Designing a minibinder against DksA

The binder covers a mostly helical surface of DksA, an RNA polymerase-binding transcription factor from Pseudomonadota. Leucines and aromatic rings lie along this surface among charged side chains, with several arginines toward one end. All structures and binding effects described here come from computation, not from measurement.

The target sequence is: MSEPITLPEGYQPSEEETYMNDYQLEFFRRRLLAWKNELQQEENHASELLQENDWRQADDVDRASLESDTTLELRTTERYHKLIKKIDEALERIQDGSFGYCDETGEEIGLKRLLARPIATLSIEAKERQERLEKQHRKS

The 72-residue starting binder is: MSKSKAELIEELLRMLEQVAKENGLPPEIYESILEAARKRLEKAPPDQLEKVARFFAKMLIIDALFYDEDNR

Modelled complex:
């Protein structure tokens, strides 16, 4: 029954404090929860747009399109649910103490990267290496 | 002469392509979404073109997050 951590007004993570201290973890936890709530609202707005008569009555007979009316609706739902799942996984990493550390190397992911991409699980070095390998070893 | 619907659509598609490039999506991924956007913009009433474009911009941004391996 510990009290929630109170963040000072205007708090921002900095390199001058211990990496992933309780303040930094609470900051990211609040950011992830706010983002999840925004995504759920965005999904509702997207669903309303896709159900509007003007949208739904547009004649689109190209069934080969990945983004046809039926496929677009399913893919939109899939996009939001996959992203929300990534947010939930990040929240679990905060809870189990692994948030902020690279899944492959265990090194710090870094505040700059996490501020832009709080669901990141790889350091920039590991990500850049994997991108080079994927371009070099394209499966075709 | 005011812009035609076709001219507005091309401007919006150019903006969507820029969003995709700025977020690191390769053509293999964003071209499919731009083609879907084109088809919808061509059928949409003129007063909904921006709304449709914003919807597709959001889809591009979400896909860019998944294209980044960290985001899976």
């Amino acid at each position: 029954m510990s009290e929630p951590i109170t963040l000072p007004e205007g708090y921002q993570p900095s390199e001058e404090e211990t990496y992933m201290n309780d303040y930094q973890l609470e900051f990211f936890r609040r950011r992830l929860l706010a983002w999840k709530n925004e995504l759920q609202q965005e999904e509702n707005h997207a669903s309303e747009l896709l159900q509007e008569n003007d949208w739904r009555q547009a004649d689109d007979v190209d069934r080969a399109s990945l983004e046809s009316d039926t496929t677009l609706e399913l893919r939109t739902t899939e996009r939001y649910h996959k992203l929300i799942k990534k947010i939930d996984e990040a929240l679990e990493r905060i809870q189990d103490g692994s948030f902020g550390y690279c899944d492959e190397t265990g090194e710090e992911i870094g505040l700059k990267r996490l501020l832009a991409r709080p669901i990141a699980t790889l350091s920039i070095e590991a990500k850049e290496r994997q991108e080079r390998l994927e371009k070099q070893h394209r499966k075709s | 002469m005011s812009k035609s619907k076709a001219e507005l659509i091309e401007e919006l598609l150019r903006m969507l392509e820029q969003v995709a490039k700025e977020n690191g999506l390769p053509p293999e991924i964003y071209e499919s979404i731009l083609e879907a956007a084109r088809k919808r913009l061509e059928k949409a009433p003129p007063d909904q073109l921006e709304k449709v474009a914003r919807f597709f911009a959001k889809m591009l941004i979400i896909d860019a997050l998944f294209y980044d391996e960290d985001n899976r």

Each design is made from, and compared with, the best binder so far, called the parent sequence. Replacements are always in the binder, whose third helix supplies most of the starting interface.

What follows from Ala36 to Leu with Phe56 to Tyr? Ala36, in helix 2, has no lasting contact with DksA, while Phe56, in helix 3, rests against target Leu72. Computed binding goes down sharply, and no reliable complex emerges. A hydroxyl may fit poorly beside that leucine, or the larger residue at 36 may crowd the interface.

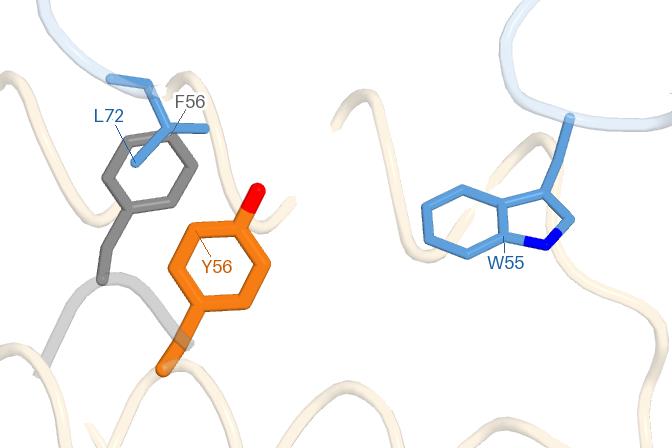
Phe56 to Tyr near target Trp55 and Leu72, with the old side chain gray, the new one orange and target residues blue. Dashes in these pictures mark polar contacts in a single prediction; the discussion ignores those that don't recur across predictions.

How does the binder take Ser32 to Arg with Asp63 to Glu? Ser32, in helix 2, has no regular partner, and Asp63, in helix 3, forms a salt bridge with target Arg79. Computed binding goes far down, leaving the binder's placement uncertain. Glutamate keeps the charge but may overreach, and the added arginine could be repelled by the target's own.

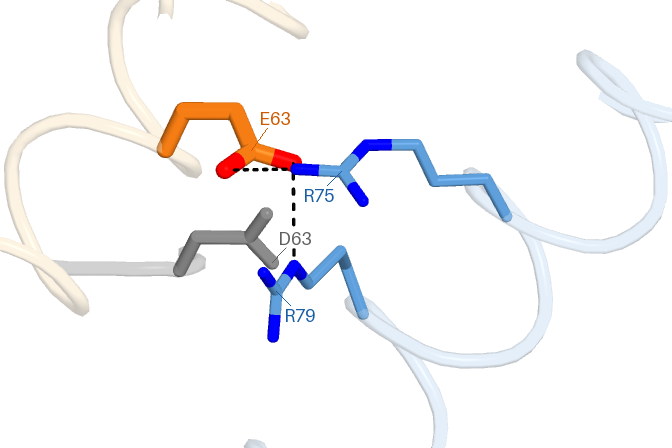
Asp63 to Glu, with target Arg75 and Arg79.

What about Phe55 to Thr with Asn71 to Val? Phe55, in helix 3, spreads across target Ala46, Leu49, Leu50, Leu72 and Thr76, while Asn71, in the tail, is free. Computed binding goes down. The binder shifts, with Thr55 reaching only target Ala46 and Leu49, and binder Met59 leaving target Arg79 and Tyr80. Val71 finds target Lys86 and Ile119, but this apparently cannot offset the poorer coverage of the hydrophobic patch.

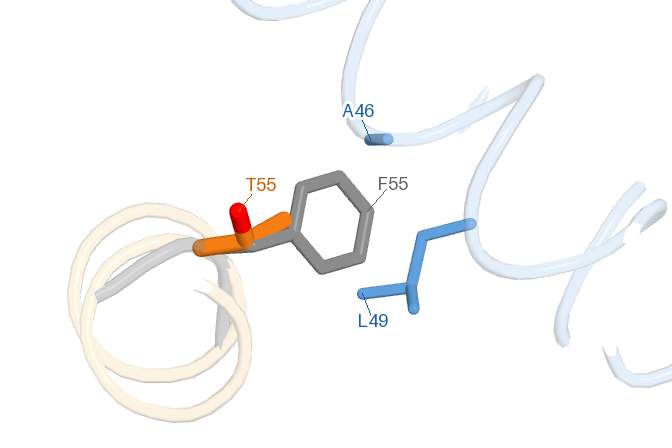
Phe55 to Thr near target Ala46 and Leu49, with the old binder laid onto the new pose.

Where do Leu65 to Phe and Asp70 to Leu lead? Both lie late in helix 3, where Leu65 touches target Trp35 and Leu83 and Asp70 has no settled contact. Computed binding goes down steeply, with no dependable binding mode. The ring may be too bulky for the leucine's space, although the loss of charge at 70 could also matter.

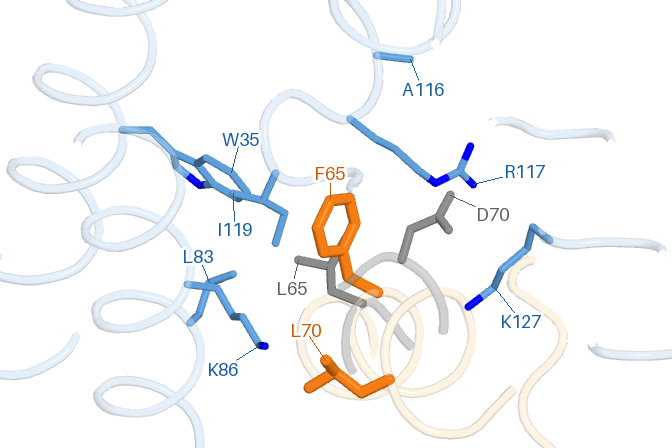
Leu65 to Phe and Asp70 to Leu, with target residues including Trp35, Leu83 and Lys86.

What does Arg40 to Met do by itself? This helix 2 arginine lies against target Trp55 and Leu72 and forms a salt bridge with target Asp69. Computed binding goes up, and this design becomes the parent sequence. Met40 settles against target Leu49, Leu50 and Trp55, and binder Gln48 also reaches that tryptophan. A flexible nonpolar chain seems to gain more in this greasy cluster than the salt bridge provided.

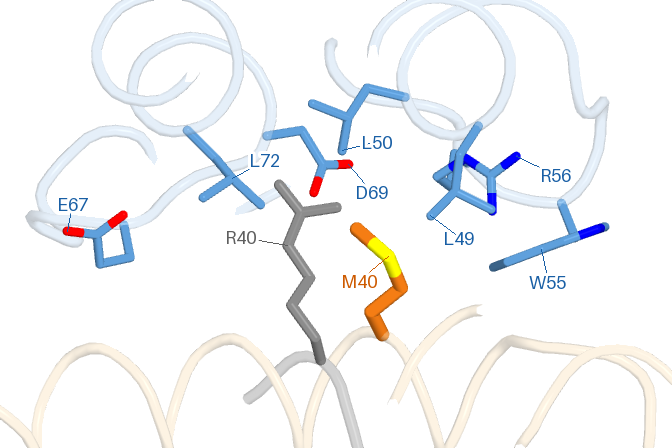
Arg40 to Met, with target residues including Leu49, Leu50, Trp55 and Asp69.

What comes of Met59 to Arg with Asp68 to Ser? In helix 3, Met59 sits among target Thr76, Arg79 and Tyr80, while Asp68 only grazes target Arg117 in this parent. Computed binding goes down heavily, and the complex cannot be modelled with confidence. Burying a positive charge beside target Arg79 is a plausible cause, though the pair does not isolate it.

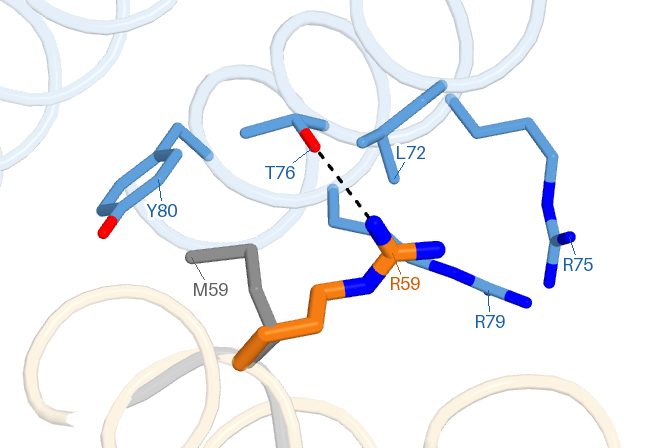
Met59 to Arg, with target Leu72, Arg75, Thr76, Arg79 and Tyr80.

And Met59 to Gln alone, at the same site among target Thr76, Arg79 and Tyr80? Computed binding stays about level, so methionine remains. Gln59 keeps touching target Arg79 and hydrogen-bonds to Tyr80. A neutral chain of similar length can apparently trade nonpolar contact for a polar one.

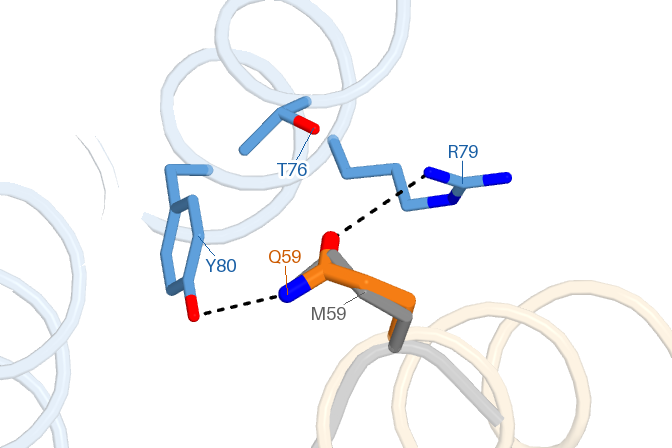
Met59 to Gln, with target Thr76, Arg79 and Tyr80.

What is the effect of Ser32 to His with Asp63 to Asn? Ser32 brushes target Glu67, and Asp63 is paired with target Arg79. Computed binding goes down by a wide margin, with no trustworthy pose. Asparagine keeps the shape but lacks the charge for a salt bridge. Together with the glutamate result, this suggests a need for both charge and short reach, but both designs also enlarge residue 32, which could explain them instead.

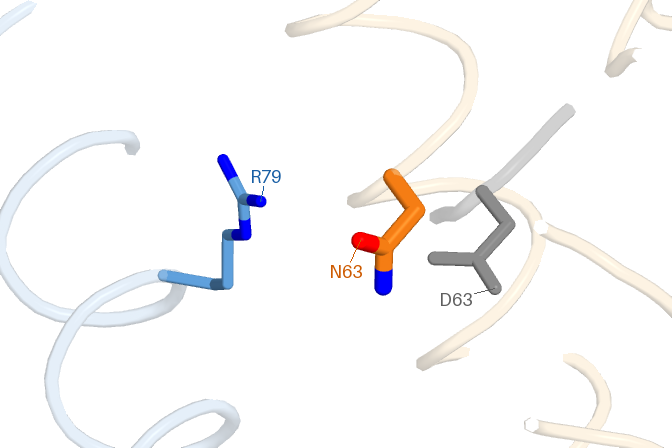
Asp63 to Asn, with target Arg79.

Does Ala44 to Ser make a difference? This residue, in the loop between helices 2 and 3, leans on target Trp55. Computed binding hardly moves, and the parent sequence stays. Ser44 only skims target Asn53, while binder Pro45 and Gln48 also leave the tryptophan, so these peripheral contacts probably contribute little.

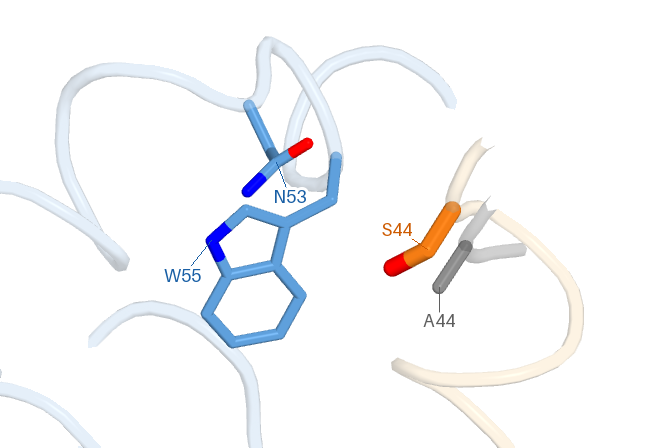
Ala44 to Ser, with target Asn53 and Trp55.

How do Phe55 to His and Lys58 to Arg fare? Phe55 covers the patch around target Leu49 and Leu50, and Lys58, a turn along the helix, forms a salt bridge with target Glu42. Computed binding goes down. Arg58 preserves the bridge, but His55 touches only target Leu49 and Thr76. As with threonine, a smaller and more polar residue at 55 is the likelier cause.

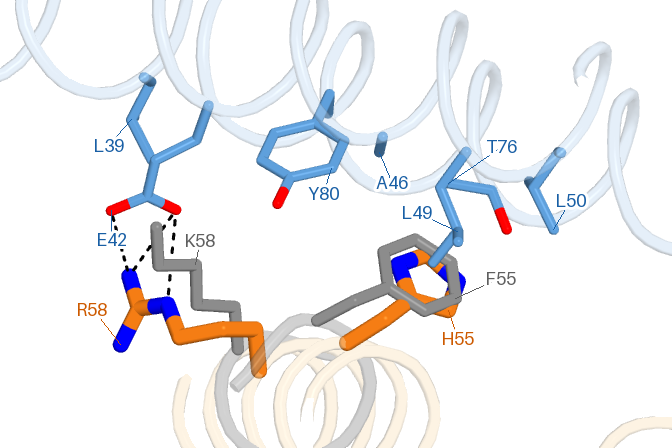
Phe55 to His and Lys58 to Arg, with target residues including Glu42, Leu49, Leu50 and Thr76.

What happens with Lys39 to Arg and Phe66 to Leu? Lys39, in helix 2, is just within reach of target Ser65, and Phe66, in helix 3, lies on target Lys82 and Leu83. Computed binding goes up, and both replacements enter the parent sequence. Arg39 hydrogen-bonds to target Ser68, and Leu66 keeps the ring's partners. Nearby, the backbone of binder Asp68 bonds to target Lys127, and binder Asp70 pairs with target Lys86. The smaller leucine may let this end sit closer, but either replacement could account for the gain.

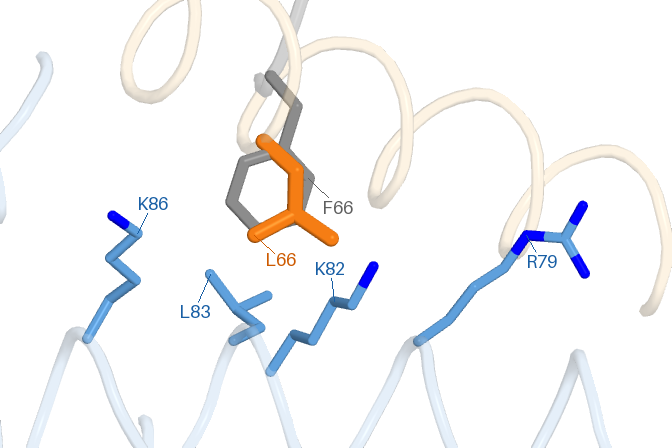
Phe66 to Leu, with target Arg79, Lys82, Leu83 and Lys86.

What of Lys51 to Trp with Met59 to His? Lys51, early in helix 3, touches target Leu49, and Met59 meets target Thr76, Arg79 and Tyr80. Here computed binding goes down a long way. Trp51 still meets target Leu49, and His59 hydrogen-bonds to Thr76 but misses Tyr80. Binder Met40, Phe55 and Leu65 lose target Leu50, Leu49 and Leu83, respectively, suggesting that one or both new rings disturb the fit along the interface.

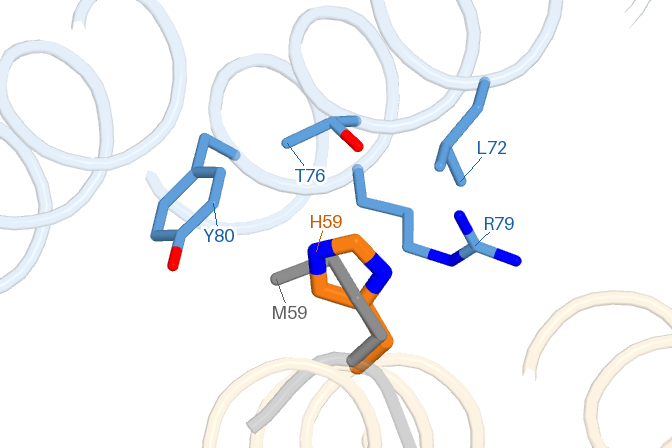
Met59 to His, with target Leu72, Thr76, Arg79 and Tyr80.

How does Phe55 to Met with Arg72 to Gln compare? Phe55 spans the hydrophobic patch, while the binder's terminal Arg72 has only fleeting contact with target Gln130 and Glu134. Computed binding is essentially unchanged, and neither replacement is kept. Met55 holds target Ala46, Leu49 and Leu50, and Gln72 touches target Leu122 and bonds through backbone to Gln130. Position 55 seems to need nonpolar bulk more than an aromatic ring.

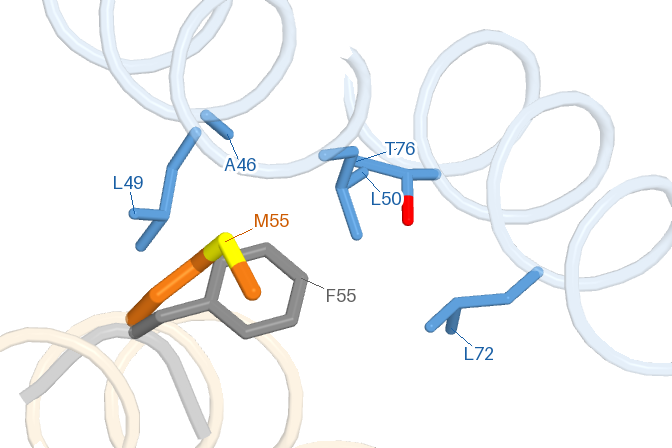
Phe55 to Met, with target Ala46, Leu49, Leu50, Leu72 and Thr76.

What does Arg72 to Gln do alone, given the arginine's faint contact with target Gln130 and Glu134? Computed binding holds steady, as does the parent sequence. This time Gln72 has no persistent partner. The terminus probably matters little, so it is unlikely to have masked a large cost from Met55.

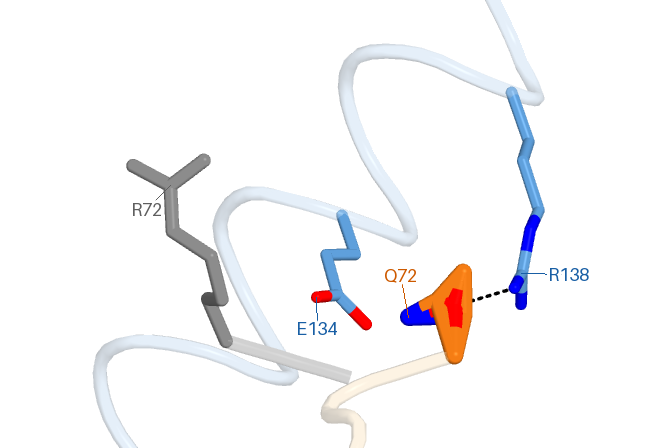
Arg72 to Gln near target Glu134 and Arg138, with the old binder laid onto the new pose.

What results from Met59 to Leu with Asp70 to Glu? Met59 occupies its site beside target Tyr80, and Asp70 now has a salt bridge to target Lys86. Computed binding stays much the same, so the pair is set aside. Leu59 touches target Thr76 and Arg79 but not Tyr80, and Glu70 loses the bridge. Position 59 appears to accept several neutral, medium-sized chains, and the bridge looks dispensable.

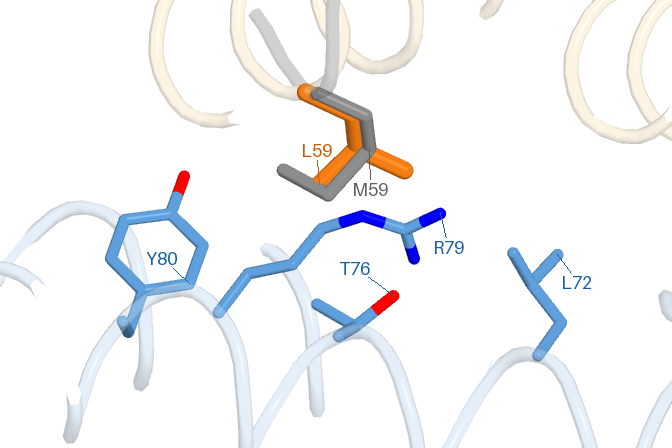
Met59 to Leu, with target Leu72, Thr76, Arg79 and Tyr80.

What do Ala36 to Asp and Asp70 to Ser bring? Ala36 makes no regular contact, and Asp70 pairs with target Lys86. Computed binding goes up, making this the parent sequence. Asp36 reaches target Leu72, binder Arg39 now lies against target Ser68, and Ser70 is unpartnered. Helix 2 may sit more snugly, but the contacts do not clearly explain the gain or assign it to one replacement.

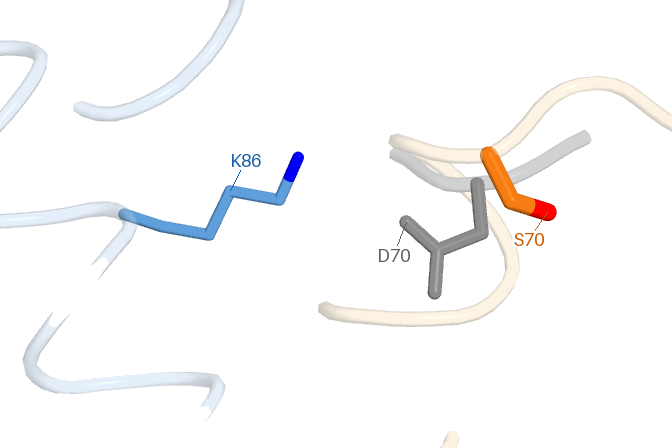
Asp70 to Ser, with target Lys86.

What about Gln48 to Lys with Asp68 to Ala? Gln48, at the start of helix 3, grazes target Trp55, while Asp68 forms salt bridges with target Arg113 and Arg117 and a backbone hydrogen bond to Lys127. Computed binding shows little change, and the parent sequence is retained. Lys48 pairs with target Glu52, and Ala68 keeps only the backbone bond. The new bridge may offset the lost ones, or these exposed pairs may all count for little.

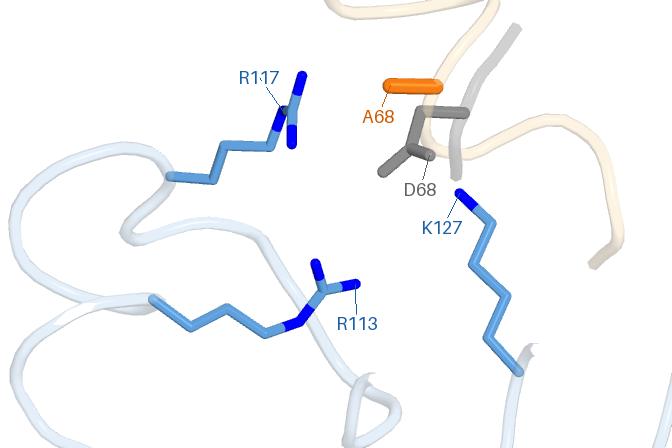
Asp68 to Ala, with target Arg113, Arg117 and Lys127.

The best design overall carries Ala36 to Asp, Lys39 to Arg, Arg40 to Met, Phe66 to Leu and Asp70 to Ser. Its computed binding is far above the starting binder's, and its interface is predicted with confidence.

Its sequence is: MSKSKAELIEELLRMLEQVAKENGLPPEIYESILEDARRMLEKAPPDQLEKVARFFAKMLIIDALLYDESNR

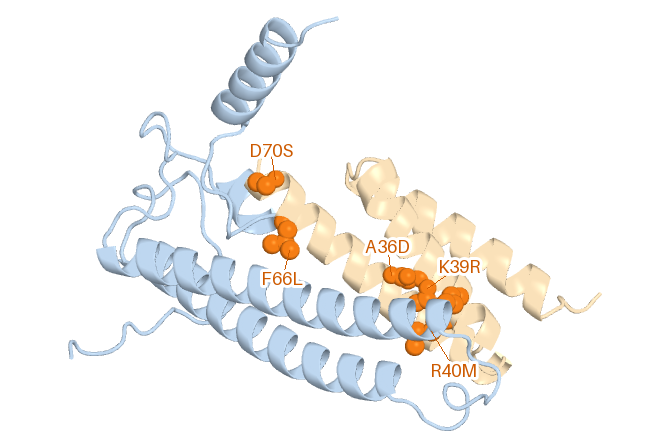
The final complex, with the target pale blue, the binder pale orange and side chains that differ from the start as orange spheres.

The predictions favor nonpolar cover over target Leu49, Leu50 and Trp55. Methionine at binder position 40 is the one gain traced to a single replacement, and position 55 does best with phenylalanine or methionine. Along helix 3, they favor a neutral, medium-sized chain at 59 beside target Arg79, and leucines at 65 and 66 around target Leu83. Binder Ile62 and the pairing of Lys58 with target Glu42 also belong to the modelled interface, though neither is tested alone.

Among polar residues, the predictions support keeping binder Asp63 opposite target Arg79 and Ser32 beside target Arg75, with Asp36, Arg39 and Ser70 supported only as members of pairs. Salt bridges from the binder's far end appear more negotiable. The replacements to avoid, all judged in combination with another, are threonine or histidine at 55, arginine or histidine at 59, tyrosine at 56, and bulky rings at 51 or 65.